Interviewer: The target is a DUF4351 domain-containing protein from a Gemmatimonadota bacterium: MWERVSEIRDQVHRDGVRKGREQGLEQGRAQGRRAEGRALVGRLATRKFGAETAEQLSRVLEDIADPERLAEVADAIIDCDSDAELFARVEG

The starting binder is a nanobody, numbered sequentially along its chain: QVQLQESGGGLVQPGGSLRLSCTASESSFIILIWGWYRQISGKERELVARIFIRAGKLDYSDSVKGRFTITRDNTKNTVYLQMNSLKRGDTAVYYCNARVRVGSTYEDIWGQGTQVTVSS

A model of the two together, with the target as the first chain:
């Protein structure tokens, strides 16, 4: 009886360590994807509309974590003819 | 619920000035874009001026650049449109508009409109 309890306890411990490591790696990957996405968007905005617009955009993007949303912003930078149109699309 | 209350419209001579005000009711929402549109009789409603709040960017239509100024007073939860050097072509109903975030959704809130008439 107690030998089975010991085996179950060891398995629960190993599973907890494995799940914790996997969660930490995924959180790190998600943070990296957000940072890369924001850096790409910032470079695109700077090249197309200049540094002032890129700074203004970075204020809007501070809380955007979703990579799909950041991709939509990059698409808008490519498609829009003016920075006012860009901000209307991103915030509108 | 969000409501916008406009004031300041009226009759003015060409070359004159008016200041429009738009006050938002207090609520648990965030205003993202705040500004003014107008509808000239027989035409579609058009942008006059707006503030992209988070970006800190002002956007004016070409027809009003240099004559109109949009400002915001956070302490009064009010946006203003200072209209200088008014022309007969500025005669229109002026509408306050706010694009707001309510939870996870976005809404456009419109005022009732205030008439501005430029005539001698």
């Amino acid at each position: 009886m107690w030998e089975r309890v010991s085996e179950i306890r060891d398995q629960v411990h190993r599973d907890g360590v494995r799940k914790g490591r996997e969660q930490g790696l995924e959180q790190g990957r998600a943070q990296g994807r957000r940072a890369e996405g924001r850096a790409l968007v910032g470079r695109l905005a700077t090249r197309k509309f200049g540094a002032e617009t890129a700074e203004q955009l970075s204020r809007v993007l501070e809380d955007i974590a979703d990579p799909e949303r950041l991709a939509e912003v990059a698409d808008a930078i490519i498609d829009c003819d003016s920075d006012a149109e860009l901000f209307a699309r991103v915030e509108g | 619920q969000v409501q916008l209350q406009e004031s300041g419209g009226g009759l003015v001579q060409p070359g004159g000035s008016l200041r429009l005000s738009c006050t938002a009711s207090e609520s648990s929402f965030i205003i993202l874009i705040w500004g003014w549109y107008r509808q000239i009789s027989g035409k579609e409603r058009e942008l006059v001026a707006r503030i992209f709040i988070r970006a800190g960017k002002l956007d004016y239509s070409d027809s009003v650049k240099g004559r109109f100024t949009i400002t915001r007073d956070n302490t009064k939860n009010t946006v203003y449109l200072q209209m200088n050097s008014l022309k007969r072509g500025d005669t229109a109903v002026y509408y306050c508009n706010a694009r707001v975030r309510v939870g996870s959704t976005y809404e456009d809130i419109w005022g009732q409109g205030t008439q501005v008439t430029v005539s001698s």

Where do they meet?

Designer: On two helical stretches of the target, Q56 to D63 and D83 to E91, and at its last residue, G92. The nanobody mainly uses CDR2 residues F52, R54, A55, K57 and D59, with I33 from CDR1 and R99 from CDR3. All structures and outcomes here are computed predictions, untested by experiment. Each round is compared with the incumbent, the best design so far.

Interviewer: What is the expected affinity change for F to Y at position 52?

Designer: A large decrease. F52 rests against target F87 and A88, and with tyrosine no reliable binding pose emerges. The added hydroxyl may be hard to accommodate in this starting interface.

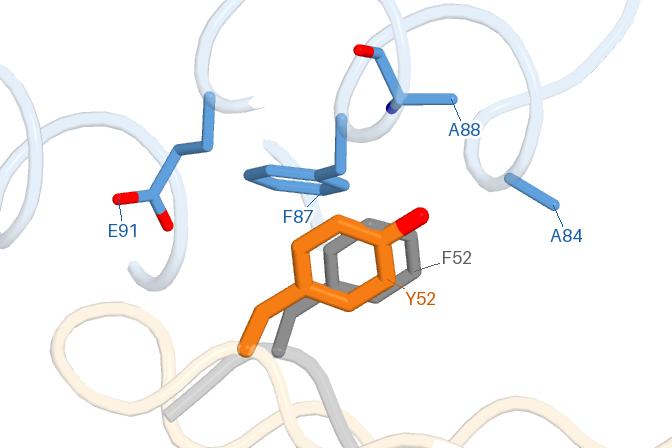
F to Y at position 52 near target F87, A88 and E91, with the old side chain gray, the new one orange and target residues blue. Each close-up shows one of several predicted models, with close polar atoms joined by dashes; the text follows the consensus of the predictions, so the two can differ.

Interviewer: Is predicted binding better after I to S at position 33 together with R to S at position 54?

Designer: No, much worse, and the pose becomes uncertain. I33 lies against target E91, while R54 touches target V60 and forms a salt bridge with E91. Serines are probably too short to replace those contacts, though the blame can't be divided.

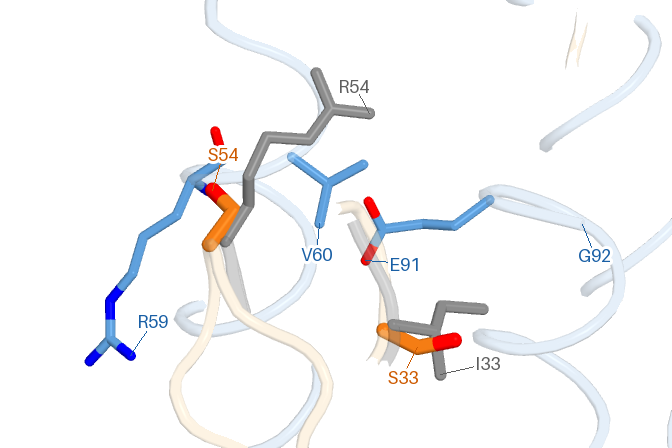
Serines at positions 33 and 54, laid onto the earlier pose near target V60 and E91.

Interviewer: Does the prediction favor K to Y at position 57 with T to S at position 105?

Designer: Yes, and this becomes the incumbent. Y57 covers target Q56, D83, A84 and F87 as lysine does, but trades the salt bridge with D83 for a hydrogen bond to A84's backbone. Binder R54 gives up its E91 salt bridge and engages target R59, while F52 gains target E91 and D59 loosens from A84. Position 105, in CDR3, has no lasting contact either way, so tyrosine is the likelier contributor, but it isn't isolated.

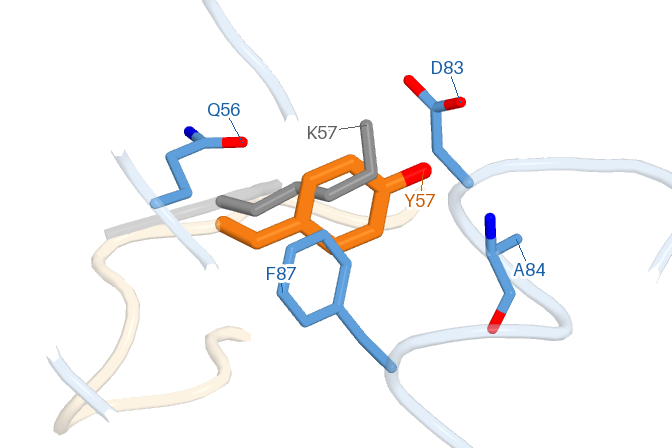
K to Y at position 57 beside target Q56, D83, A84 and F87.

Interviewer: Is modelled binding impaired by Y to E at position 57?

Designer: Yes, severely, with no dependable pose. Glutamate removes the ring lying against target F87 and would put a negative charge near target D83, both plausible costs.

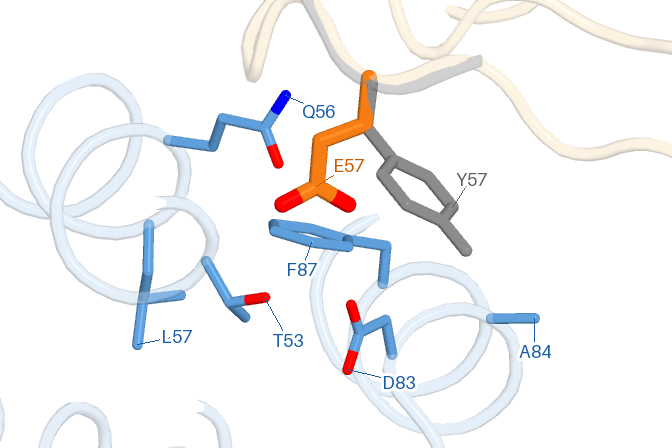
Y to E at position 57, laid onto the earlier pose near target Q56, D83 and F87.

Interviewer: What affinity change is expected from Y to R at position 57?

Designer: A steep drop, and the model can't place the binder with confidence. Arginine could in principle pair with target D83, but that apparently doesn't replace tyrosine's packing and its hydrogen bond to A84.

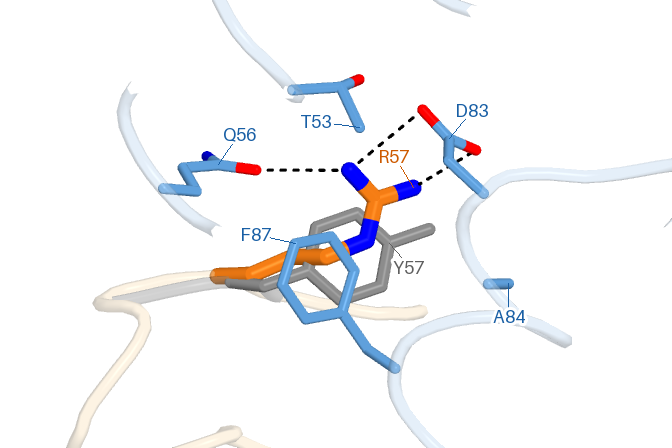
Y to R at position 57 near target D83, A84 and F87.

Interviewer: Is predicted binding better with A to Y at position 55 and D to Y at position 59?

Designer: No, far worse, with no settled pose. Binder A55 nestles against target Q56 and F87, its backbone hydrogen-bonded to target R59, whereas binder D59 only grazes target A84. I suspect crowding at 55, although either replacement could be responsible.

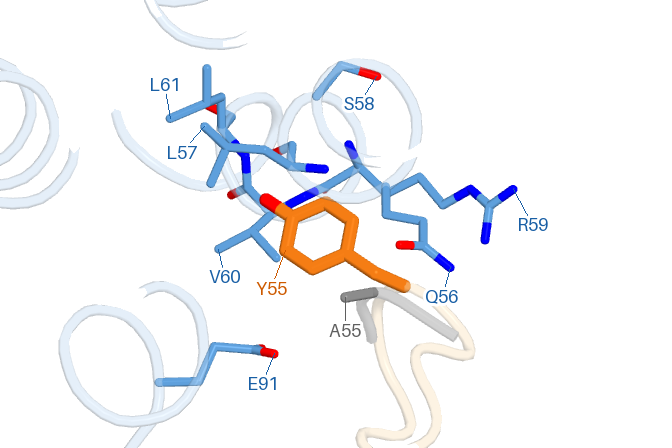
A to Y at position 55, laid onto the earlier pose near target Q56, R59 and V60.

Interviewer: Is I to R at position 33 a favorable change in the model?

Designer: No, it's unfavorable. In the incumbent, I33 just brushes target E91 and G92. Arginine keeps only the faint G92 contact and forms no salt bridge with E91. Such marginal contacts don't fully explain the loss.

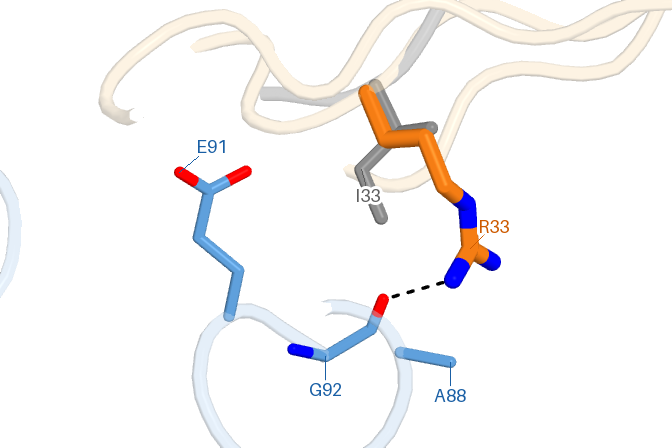
I to R at position 33 near target A88, E91 and G92.

Interviewer: Is computed binding impaired by A to S at position 55?

Designer: Not at all; it's enhanced, and the serine is carried forward. It keeps alanine's contacts with target Q56, F87 and R59, and adds hydrogen bonds to target E91 through both hydroxyl and backbone. Binder R54 also settles against target D63. Serine seems small enough to fit while offering the carboxylate a partner.

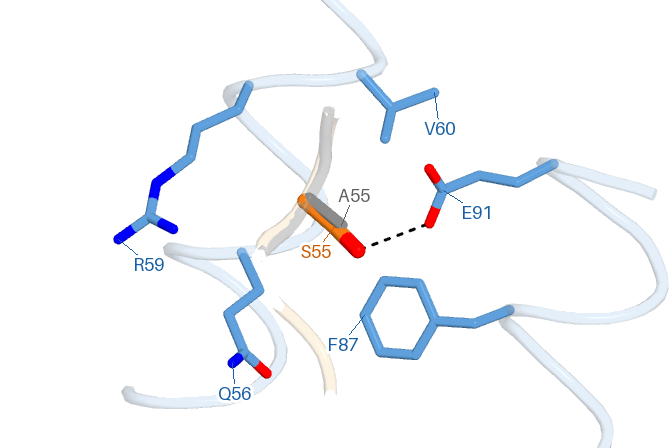
A to S at position 55 among target Q56, R59, F87 and E91.

Interviewer: What is the expected affinity change for F to Y at position 52 on this incumbent?

Designer: None to speak of, so phenylalanine stays. Both rings lie against target F87, A88 and E91, and the hydroxyl adds no bond. The same replacement is very costly in the starting design, so perhaps the improved neighboring contacts now hold the loop well enough to tolerate it.

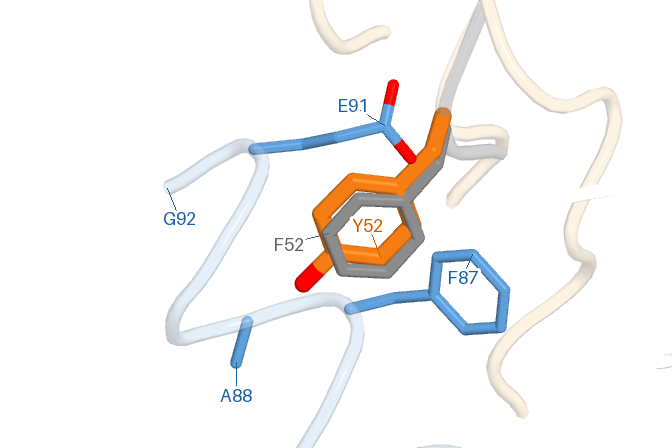
F to Y at position 52 beside target F87, A88 and E91.

Interviewer: Is predicted binding better after I to L at position 53?

Designer: Not better; about the same, and isoleucine remains. Although they sit in CDR2, both side chains only skim target E91, so reshaping this hydrophobic group probably changes little that the target meets.

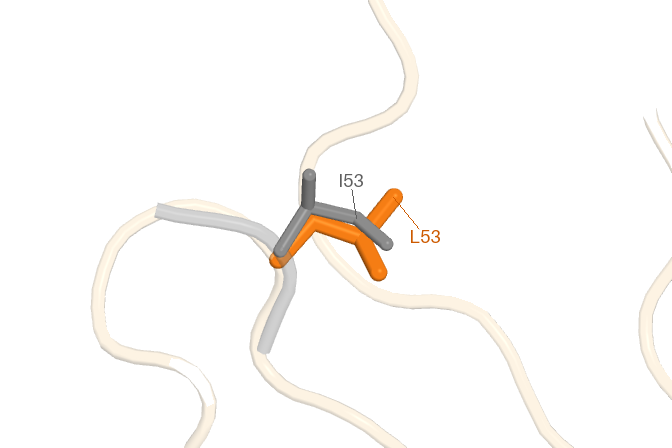
I to L at position 53, with no target residue close enough to be drawn.

Interviewer: Does the model favor I to Y at position 33 with Y to P at position 57?

Designer: No, it's strongly unfavorable, and no convincing pose remains. Proline removes the aromatic ring facing target F87 and restricts the CDR2 backbone, while tyrosine adds bulk at the margin near target E91. Either could contribute.

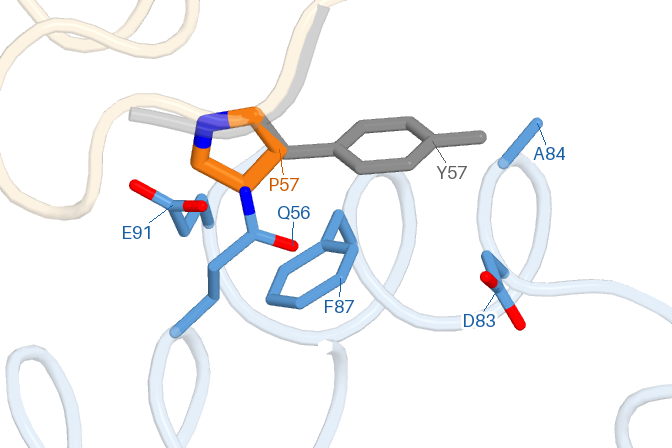
Y to P at position 57, laid onto the earlier pose near target D83, A84 and F87.

Interviewer: Is predicted binding impaired by R to Y at position 54?

Designer: Yes, badly, leaving the pose unresolved. In the incumbent, R54 lies along target R59, V60 and D63, hydrogen-bonds to R59's backbone and forms salt bridges with E62 and D63. Tyrosine has no positive charge for that acidic pair, which likely explains the loss.

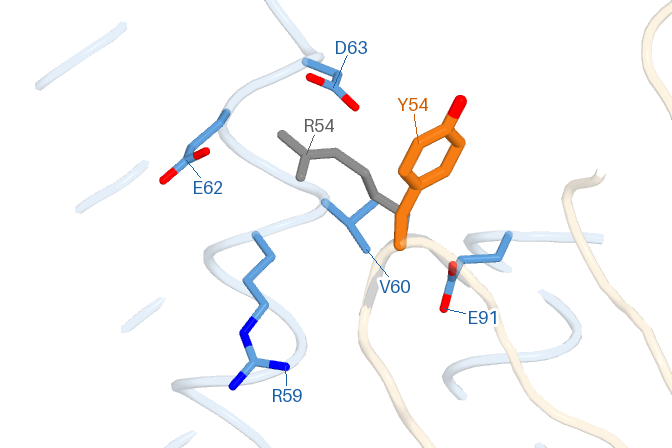
R to Y at position 54, laid onto the earlier pose near target R59, E62 and D63.

Interviewer: What affinity change is expected for F to R at position 52 plus R to Y at position 54?

Designer: A large decrease, again without a trustworthy pose. Arginine at 52 puts a charge where a ring meets target F87 and A88, and it doesn't make up for losing R54. Since Y54 alone is so damaging, we can't judge R52 separately.

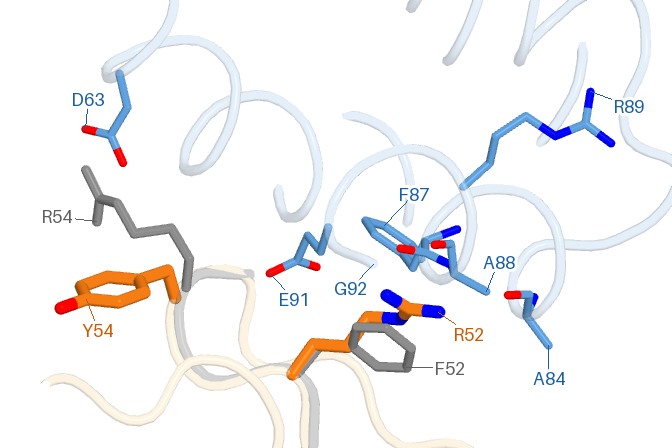
R52 and Y54 replacements, laid onto the earlier pose near target D63, F87, A88 and E91.

Interviewer: Is modelled binding better after F to L at position 52 and S to I at position 55?

Designer: No, much worse, and the binder's placement is uncertain. Leucine offers target F87 and A88 no flat ring, and isoleucine swaps the hydroxyl that bonds to target E91 for branched bulk. Their effects can't be separated.

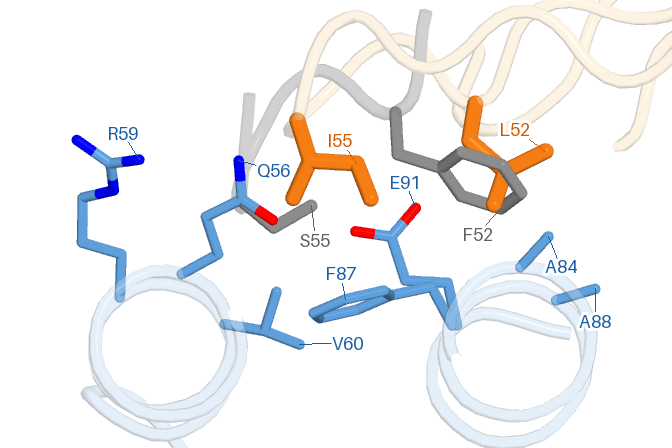
F to L at position 52 and S to I at position 55 near target Q56, F87, A88 and E91.

Interviewer: With S55 in place, is Y to R at position 57 predicted to be favorable?

Designer: No, highly unfavorable. This time there is a pose: arginine touches target Q56, D83 and F87 and forms a salt bridge with D83, while binder R99 gains contact with target G92. But the packing and hydrogen bond at target A84 disappear. Charge pairing seems a poor substitute for tyrosine's fit.

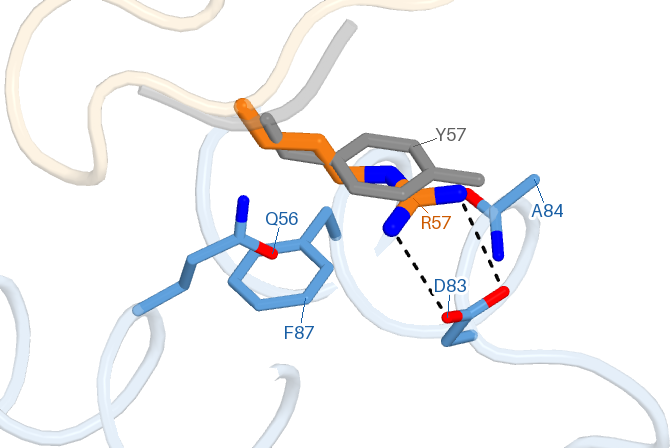
Y to R at position 57 beside target Q56, D83, A84 and F87.

Interviewer: Is computed binding impaired by Y to V at position 57?

Designer: Yes, greatly. Valine still touches target Q56 and F87 but loses D83 and A84, hydrogen bond included. Binder D59 regains A84 without rescuing the result. Hydrophobicity alone appears insufficient without tyrosine's reach and hydroxyl.

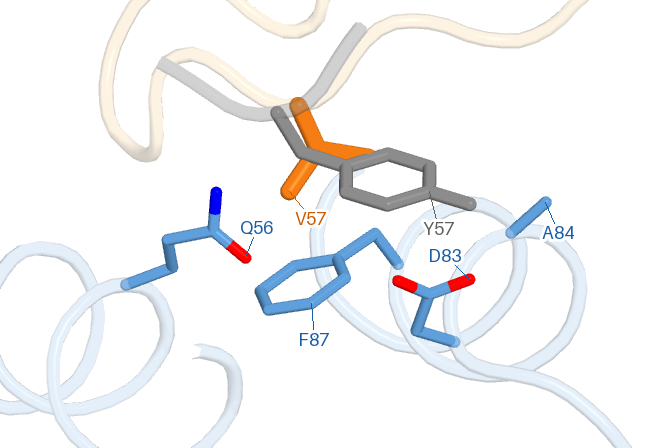
Y to V at position 57 near target Q56, D83, A84 and F87.

Interviewer: What is the expected affinity change for Y to K at position 106?

Designer: An increase, making this the incumbent. The CDR3 tyrosine has no persistent target contact, whereas lysine reaches target G92, lies against it and hydrogen-bonds to its backbone. A flexible, positive side chain plausibly suits a chain end next to acidic E91, though that end could differ if the full protein is longer.

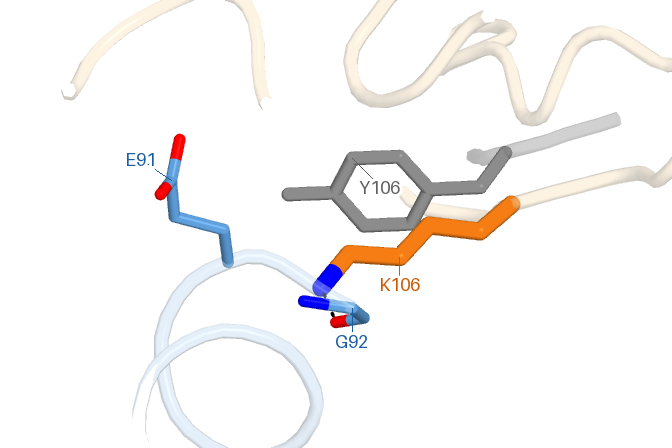
Y to K at position 106 near target E91 and G92.

Interviewer: Is predicted binding better after R to Y at position 99?

Designer: No, far worse. Both residues lie against target G92, so the contacts don't explain it. Losing a positive charge near the target's acidic end is one possibility.

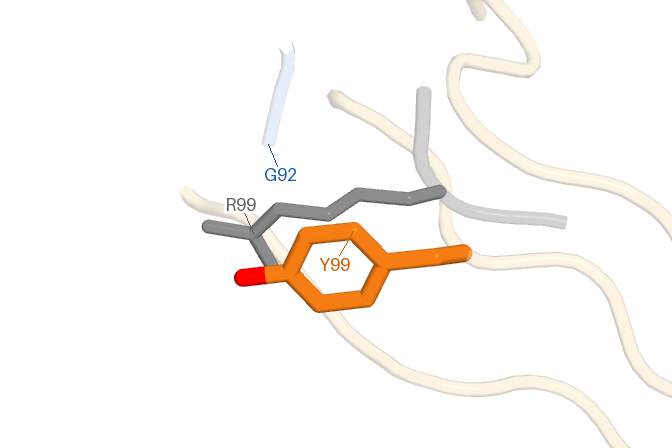
R to Y at position 99 beside target G92.

Interviewer: Which design comes out best overall?

Designer: The one carrying S55, Y57, S105 and K106. Its predicted binding is far better than the starting design's, and its interface is modelled with confidence: QVQLQESGGGLVQPGGSLRLSCTASESSFIILIWGWYRQISGKERELVARIFIRSGYLDYSDSVKGRFTITRDNTKNTVYLQMNSLKRGDTAVYYCNARVRVGSSKEDIWGQGTQVTVSS

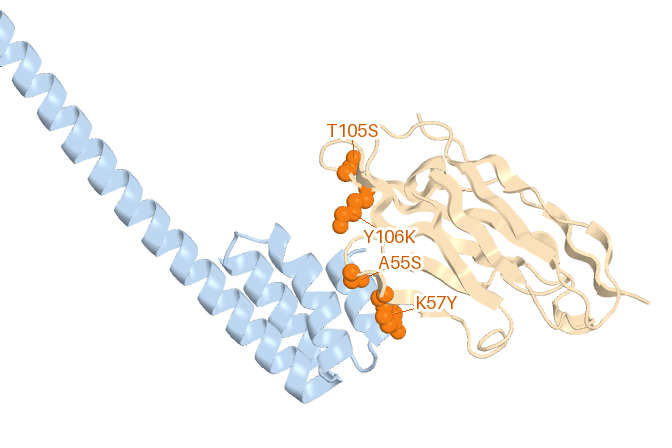
The whole final complex, with the target pale blue, the binder pale orange and side chains that differ from the start as orange spheres.

Interviewer: What does this target want from a binder?

Designer: The predictions favor an interface carried by CDR2. They prefer an aromatic ring at 52 against target F87 and A88, and arginine at 54 for target E62, D63 and the backbone of R59. Position 55 does best with a small serine that bonds to target E91. Position 57 favors tyrosine, spanning target Q56, D83, A84 and F87 and bonding to A84's backbone. In CDR3, they favor arginine at 99 and lysine at 106 beside target G92.

They argue against charged or short replacements for Y57, tyrosine in place of R54 or R99, and arginine at 33. Bulk at 55 also looks risky, though it appears only alongside other replacements.